A minibinder for an isochorismatase-family hydrolase

The surface this binder covers runs along a helix of the target, takes in the end of another and spreads over the neighboring loops. It mixes charged side chains, hydrophobic patches and exposed backbone. The target is an isochorismatase-family hydrolase from the Bacteroidota/Chlorobiota group, and the binder is a helical miniprotein of 93 residues.

Target sequence: MITPKETLLLVIDIQEKLAPAVFQSDRVIKNTGKLIRACKLLGVPVVHTEQYPKGLGRTVDELGVLIGDDLPFEKLSFSCCGNEEFMKRLRVLGCNDILVVGMETHVCVYQTCVELLEFGYNVHLVTDGVSSRTEENRALGIRCIERAGAVPTSTEMAMFELLRVAEGDTFKAISKIVKED

Starting binder: MSSSSAEELRNNKLYREVAKLYREFLKEIDKTHPEVYKLVREVATFEEFKRKLKERGIDEEDEMVALLIEFFELFDEGRLKELLEKLEEVKAR

Here is the predicted structure of the unmutated complex.
């Protein structure tokens, strides 16, 4: 099971001009927002990327507000691992487990997950936090990522797994986030 | 950047070994220097890390802190083989 001290959340390319073309992007953004808030409460680092922001815009405002002052790692490579500064951040954090959300499931998410697995990370694909332009490519991307060795999870599964205990103010805050429509 | 299959596989194995020992070292930092551990999780760059160490009055000559700074430098320069050797020496202590 994942723990707050060994886990980071990776938010891939959820951007202003990409999201409108992505299947169920509102669901992806909502679920990612819940997960960012839970990670902040639990002390889990949040790292985010932007693909070619000059053309695809910045991270959507709803998420940018939740992430705060941290700057994204900007990239032209599809895999996040092609950005050297991103890899430096990952190495320094020393996390063993990576929760992955973002766009597109079959491109940047897929290639990133494959490379992270090759580096020896435990990759947890948040299936209700990823999507692609088409439902078909989303489904294919998820299947390929799982076949590569990633563990499927959901927003709710990840939040409760990090929390572990249904007790105290942290549980009350996480439970409220989970129940939001 | 070209990646040959043999070189890529070798680098990934080395990276995994470094990552494993580095995580063990960070667990010791969390136990002995929790304020430094928290800082590692807050900063994005080595420059920011060093700046924040000074701002918070953390002794950079402390043995564990000095080792962590050296590890950041080796990570930043991509010198993973040297980093592995150093991490193995520290673990053997």
């Amino acid at each position: 099971m994942i723990t707050p001290k060994e886990t980071l959340l990776l938010v891939i390319d959820i951007q202003e001009k990409l999201a409108p073309a992505v299947f169920q992007s509102d669901r992806v953004i909502k679920n990612t927002g819940k997960l960012i808030r839970a990670c902040k409460l639990l002390g889990v680092p949040v790292v985010h990327t932007e693909q070619y922001p000059k053309g695809l815009g910045r991270t959507v405002d709803e998420l940018g507000v939740l992430i705060g002052d941290d700057l994204p790692f900007e990239k032209l490579s599809f895999s996040c691992c092609g950005n050297e500064e991103f890899m430096k951040r990952l190495r320094v954090l020393g996390c063993n487990d990576i929760l992955v959300v973002g766009m597109e499931t079959h491109v940047c998410v897929y290639q990133t997950c494959v490379e992270l697995l090759e580096f020896g990370y435990n990759v947890h694909l948040v299936t209700d936090g990823v999507s692609s332009r088409t439902e078909e490519n989303r489904a294919l991307g998820i299947r390929c990522i799982e076949r590569a060795g990633a563990v499927p999870t959901s927003t709710e599964m990840a939040m409760f797994e990090l929390l572990r205990v249904a007790e105290g103010d942290t549980f009350k805050a996480i439970s409220k986030i989970v129940k939001e429509d | 950047m070209s990646s040959s299959s043999a070189e890529e596989l070798r680098n990934n194995k080395l990276y995994r070994e470094v990552a494993k020992l580095y995580r063990e070292f960070l667990k010791e930092i969390d136990k002995t220097h929790p304020e430094v551990y928290k800082l590692v999780r807050e900063v994005a760059t080595f420059e920011e890390f060093k700046r924040k160490l000074k701002e918070r009055g953390i002794d950079e000559e402390d043995e564990m802190v000095a080792l962590l700074i050296e590890f950041f430098e080796l990570f930043d320069e991509g010198r993973l083989k040297e980093l592995l050797e150093k991490l193995e020496e520290v673990k053997a202590r």

Every structure here, and every verdict on whether binding rises, falls or holds, is computed rather than measured. Each mutant alters the best binder so far, called the reference, and is compared with it. Only improvements are carried forward.

1. Is binding preserved, improved or reduced following p.Leu26Phe and p.Phe72Arg? Prediction: reduced. Leu26 only brushes the target, whereas the larger phenylalanine rests against target Leu93. Arg72 keeps the old ring's contact with target Val92 but brings a positive charge near target Arg89. Repulsion may outweigh the added packing, though neither mutation is tested alone.

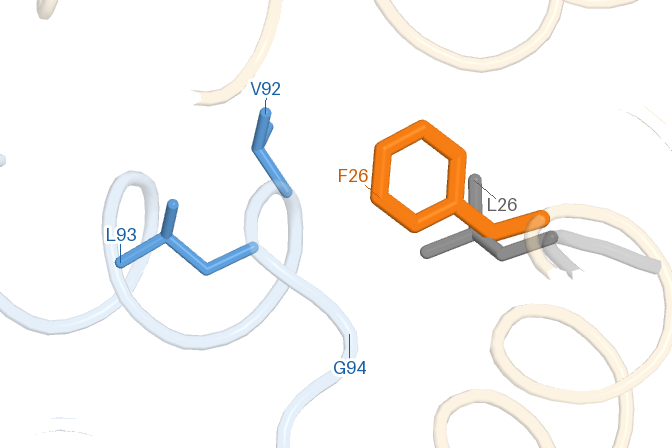
The p.Leu26Phe site with target Val92, Leu93 and Gly94, showing the old side chain in gray, the new one in orange and target residues in blue. In every panel, a dashed line is a polar contact in that particular model; only those that persist from model to model count as bonds in the text.

2. Is the mutant with p.Glu8Asn and p.Asp30Pro an improvement on the reference? Prediction: no, a large step backward. Asn8 removes a negative charge near target Glu118, which ought to help, but Pro30 gives up the aspartate's packing and salt bridge with target Lys5. Binder Asp76 also loses its bridge to target Lys88. These losses, perhaps with proline distorting the second helix, probably swamp any benefit.

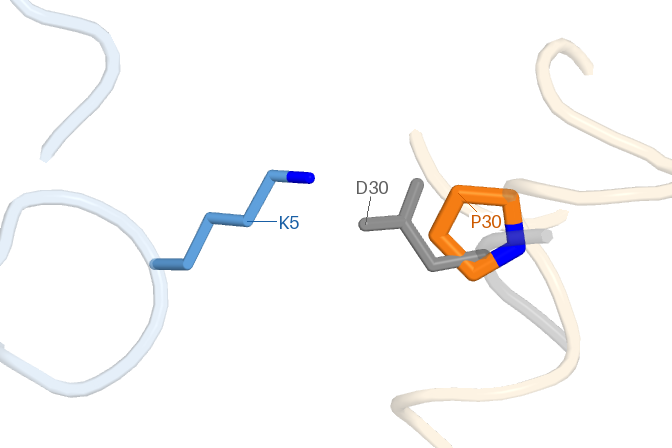
The p.Asp30Pro mutation beside target Lys5.

3. If you try p.Arg23Gln, what outcome do you anticipate? Prediction: a decline. Arginine lies against target Gly94 and Asn96, while glutamine touches target Glu6 and hydrogen-bonds to Asn96. Binder Asp30 also stops packing against target Lys5. The new bond apparently cannot replace what the longer side chain provides.

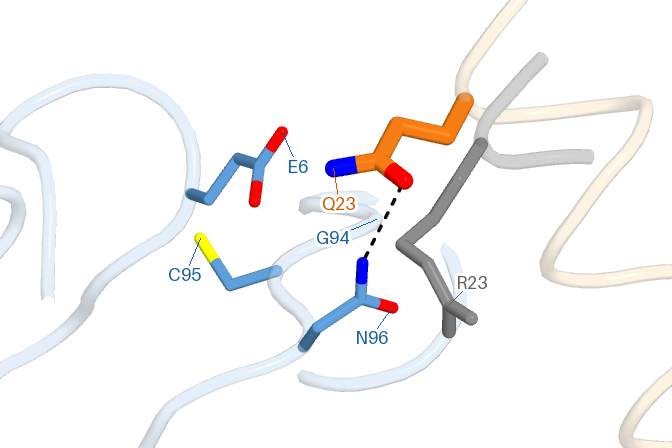
The p.Arg23Gln mutation near target Glu6, Gly94 and Asn96.

4. Is the p.Val43Leu mutant a stronger or a weaker candidate? Prediction: neither; it seems equivalent. This loop position hydrogen-bonds to target Arg89 through its backbone, which leucine supplies just as valine does. The reference keeps valine.

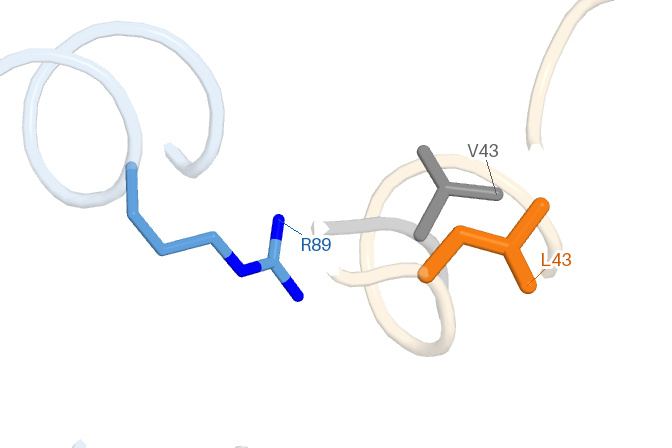
The p.Val43Leu mutation beside target Arg89.

5. Imagine a binder differing from the reference only by p.Arg16Leu. How does its affinity compare? Prediction: lower affinity. From the second helix, arginine hydrogen-bonds to the backbone of target Leu117 and Glu118 and rests on Phe119 and Gly120. Leucine keeps only the Gly120 contact, probably because its side chain is shorter and cannot donate hydrogen bonds.

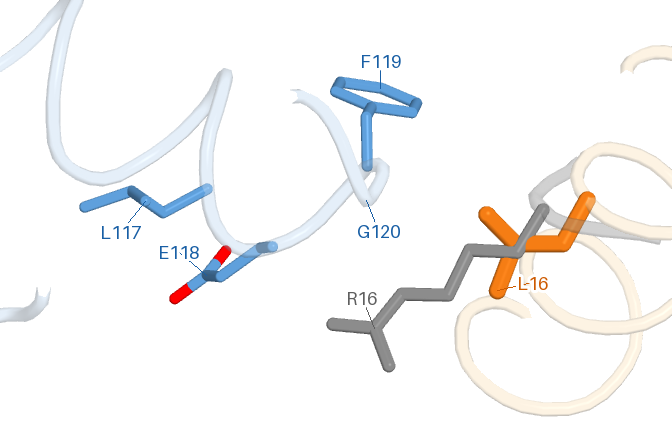
The p.Arg16Leu mutation with target Leu117 through Gly120.

6. Does p.Tyr37Gln preserve, improve or reduce binding? Prediction: it reduces binding. Tyr37, in the third helix, hydrogen-bonds to the backbone of target Lys5, while glutamine finds no lasting contact. A flexible polar side chain seems a poor substitute for a rigid ring here.

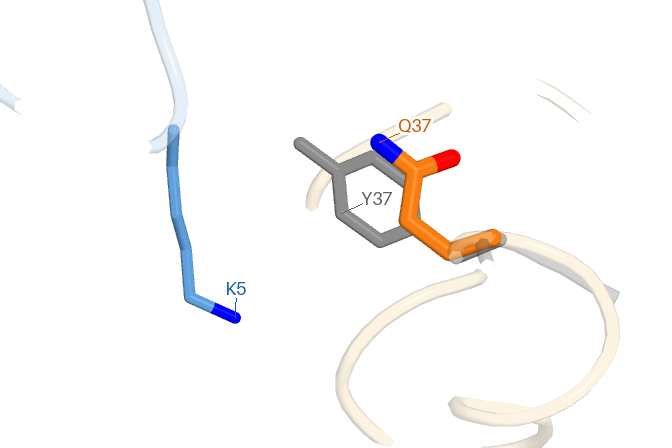
The p.Tyr37Gln mutation beside target Lys5.

7. Does p.Asn12Pro improve on the reference? Prediction: yes, an improvement. Asparagine touches target Glu118 and Phe119; proline touches only Glu118. Binder Leu9 now reaches target Arg91, but Asp30 loses its packing against target Lys5, and Asp76 its salt bridge to target Lys88. The contacts do not clearly explain the gain, although proline may steady the start of the second helix. Pro12 joins the reference.

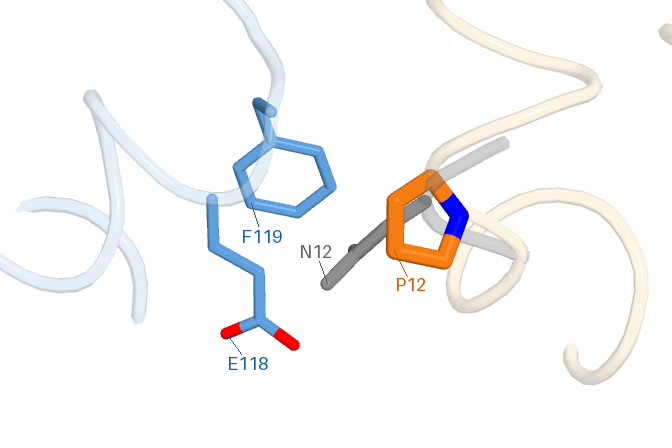
The p.Asn12Pro mutation with target Glu118 and Phe119.

8. What would you expect from p.Val40Asp? Prediction: a decline. Val40, in the third helix, hydrogen-bonds through its backbone to target Arg89. Aspartate merely grazes target Arg89, Val92 and Leu93, and binder Tyr22 loses its bond to the Val92 backbone. A charge beside these hydrophobic residues probably unsettles the local fit.

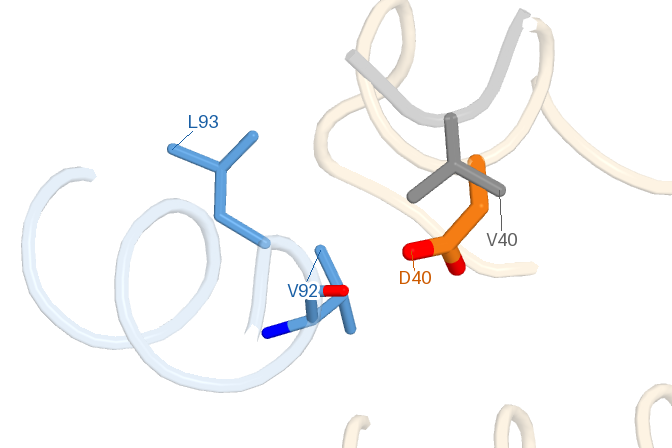
The p.Val40Asp mutation near target Val92 and Leu93.

9. Would p.Tyr15Trp make a stronger or a weaker candidate? Prediction: neither, it seems. Both rings lie against target Arg91, Phe119 and Tyr121. Tryptophan loses the hydrogen bond to Tyr121, while binder Pro12 gains contact with Phe119. Aromatic packing may be what counts most at this second-helix position. Tyrosine stays.

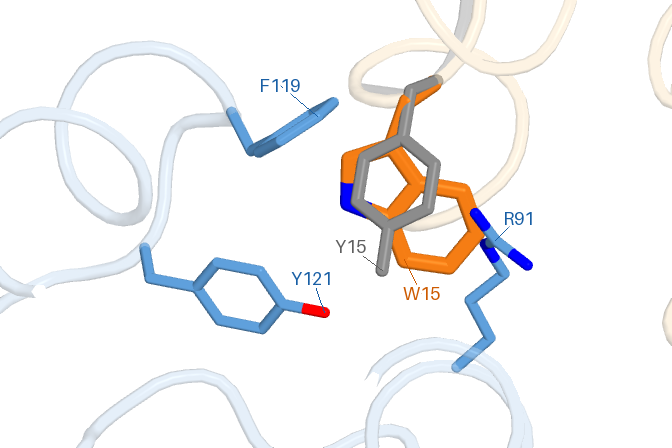
The p.Tyr15Trp mutation with target Arg91, Phe119 and Tyr121.

10. Picture the reference with just p.Arg23Leu and p.Arg41Phe added. How does its affinity compare? Prediction: far lower affinity. In the reference, Arg23 touches target Gly94 and Asn96, and Arg41 reaches from the third helix to hydrogen-bond with the backbone of target Pro4, Lys5 and Gly43. The mutant cannot be placed reliably on the target. Phenylalanine's inability to make those bonds is a plausible cause, but either mutation could contribute.

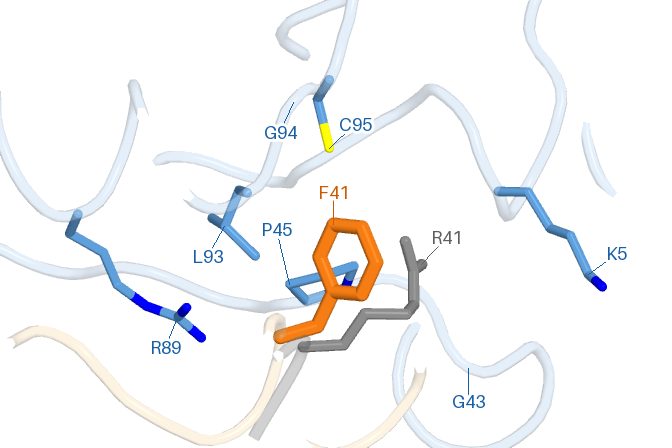
The p.Arg41Phe mutation near target Lys5, Gly43, Pro45 and Arg89, with the mutant overlaid on the reference pose.

11. Is binding preserved, improved or reduced after p.Asp30Gln and p.Arg41Leu? Prediction: greatly reduced. Again, no dependable binding arrangement emerges. Glutamine lacks the charge that pairs Asp30 with target Lys5, and leucine cannot reproduce arginine's side-chain hydrogen bonds. Both mutants lacking Arg41 fare badly, which suggests it is an anchor without isolating its effect.

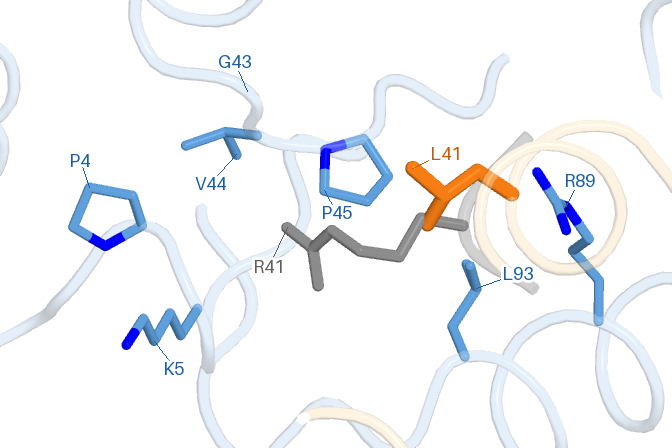
The p.Arg41Leu mutation with target Pro4, Lys5, Gly43 and Pro45.

12. Is the combination of p.Pro12Asn and p.Tyr22Leu an improvement? Prediction: no, a major step backward. Tyr22, in the second helix, rests on target Val92 and Gly94 and hydrogen-bonds to the Val92 backbone. Leucine has neither ring nor hydroxyl, and the mutant's position on the target becomes uncertain. Since Asn12 simply restores the starting residue beside target Glu118, the loss of Tyr22 is the likelier cause.

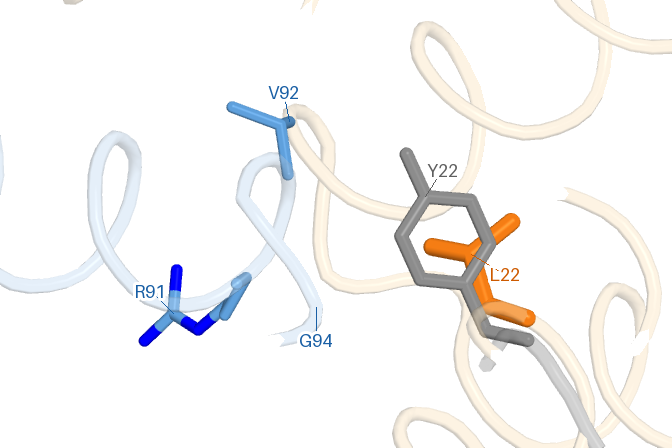
The p.Tyr22Leu mutation near target Arg91, Val92 and Gly94, with the mutant overlaid on the reference pose.

13. If you try p.Tyr37Phe with p.Ala44Gln, what do you anticipate? Prediction: an improvement. In the current reference Tyr37 only skims target Lys5, whereas phenylalanine settles against it, as binder Asp30 now does too. In the loop, Gln44 reaches target Asp70, where the short alanine had little contact with the target. Either change may explain the gain, and both are carried forward.

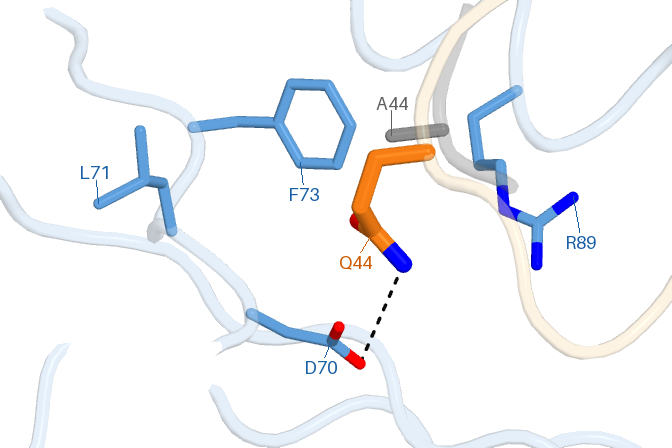
The p.Ala44Gln mutation with target Asp70, Leu71, Phe73 and Arg89.

14. Is the p.Val43Ile mutant a stronger or a weaker candidate? Prediction: neither; it looks equivalent. The backbone hydrogen bond to target Arg89 survives, as it does with leucine, so the exact aliphatic side chain appears to matter little. Valine remains.

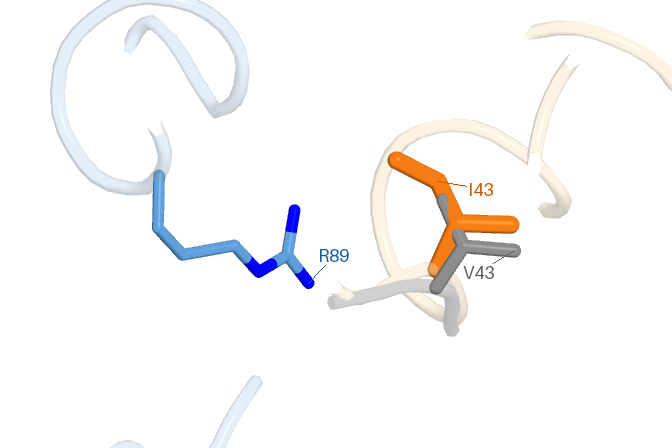
The p.Val43Ile mutation beside target Arg89.

15. Suppose the only change is p.Glu42Pro. How does affinity compare? Prediction: far lower than the reference. Both residues make only glancing contact with target Asp70 and Arg89, so the contacts do not explain the drop. Proline may strain the end of the third helix, where binder residues 40, 41 and 43 present their backbone to Arg89.

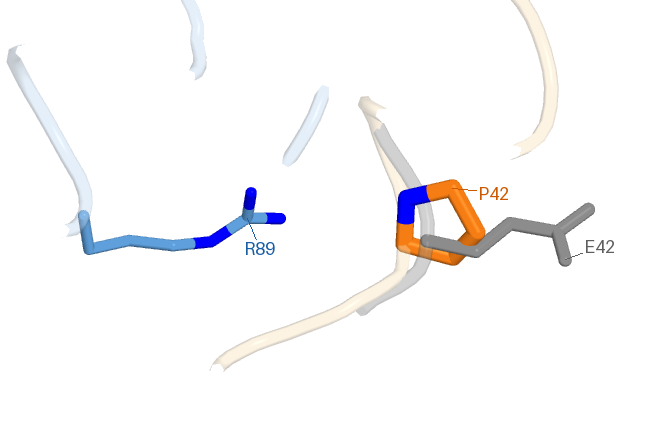
The p.Glu42Pro mutation near target Arg89.

16. Does binding hold, improve or fall with p.Val40Trp? Prediction: it falls sharply. Tryptophan touches target Val92 and hydrogen-bonds to its backbone, but the bond to target Arg89 disappears, and binder Phe75 loses contact with Val92. The bulky ring seems to make its contacts at the expense of more useful ones.

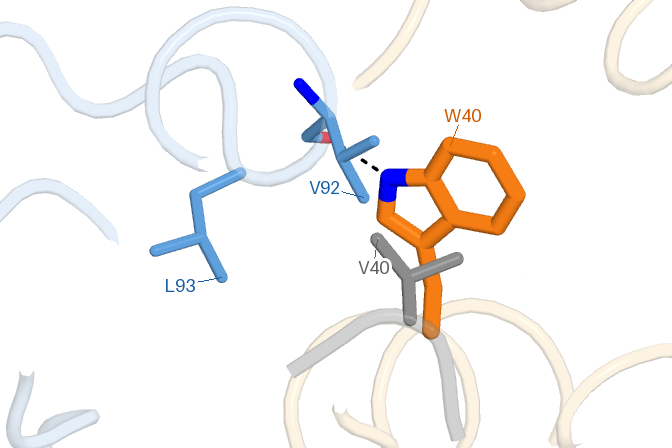
The p.Val40Trp mutation near target Val92 and Leu93.

17. Is p.Phe75Ile an improvement on the reference? Prediction: yes. In the fifth helix, isoleucine keeps the ring's contacts with target Arg91 and Val92 and adds Lys88, while binder Tyr15 reaches target Met87. Binder Asp76 gains a backbone hydrogen bond to Lys88, although it also sits near the like-charged target Glu85. The smaller, branched side chain may fit the target helix more snugly, and it is kept.

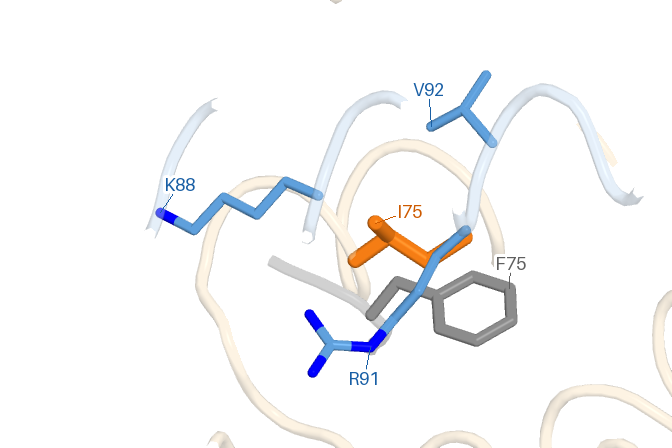
The p.Phe75Ile mutation with target Lys88, Arg91 and Val92.

The best design overall carries p.Asn12Pro, p.Tyr37Phe, p.Ala44Gln and p.Phe75Ile. It is predicted to bind far better than the starting binder, with a confidently modelled interface.

Final binder: MSSSSAEELRNPKLYREVAKLYREFLKEIDKTHPEVFKLVREVQTFEEFKRKLKERGIDEEDEMVALLIEFFELIDEGRLKELLEKLEEVKAR

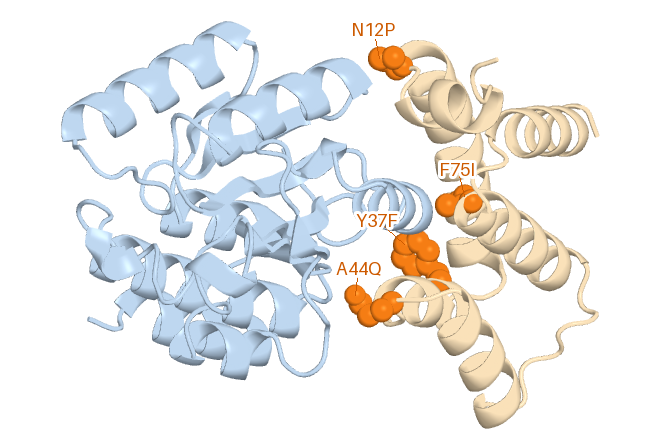
The final complex, with the target in pale blue, the binder in pale orange and side chains that differ from the start as orange spheres.

What does this target want from a binder? The predictions favor long hydrogen-bond donors facing its exposed backbone: binder Arg16 and, judging from paired mutations, Tyr22 and Arg41. They also favor arginine over glutamine at 23, and probably an acid at 30 to pair with target Lys5. Either tested aromatic ring serves at 15, and a ring suits 37. Proline at 12, isoleucine at 75 and the Phe37 and Gln44 pair all improve predicted binding.

Binder positions 40 to 43 meet target Arg89 mainly through their backbone, and the predictions favor preserving that shape: compact valine at 40, with valine, leucine or isoleucine at 43. They disfavor an acid or a bulky ring at 40 and proline at 42. With less certainty, they also argue against proline at 30 and a positive charge at 72, close to target Arg89.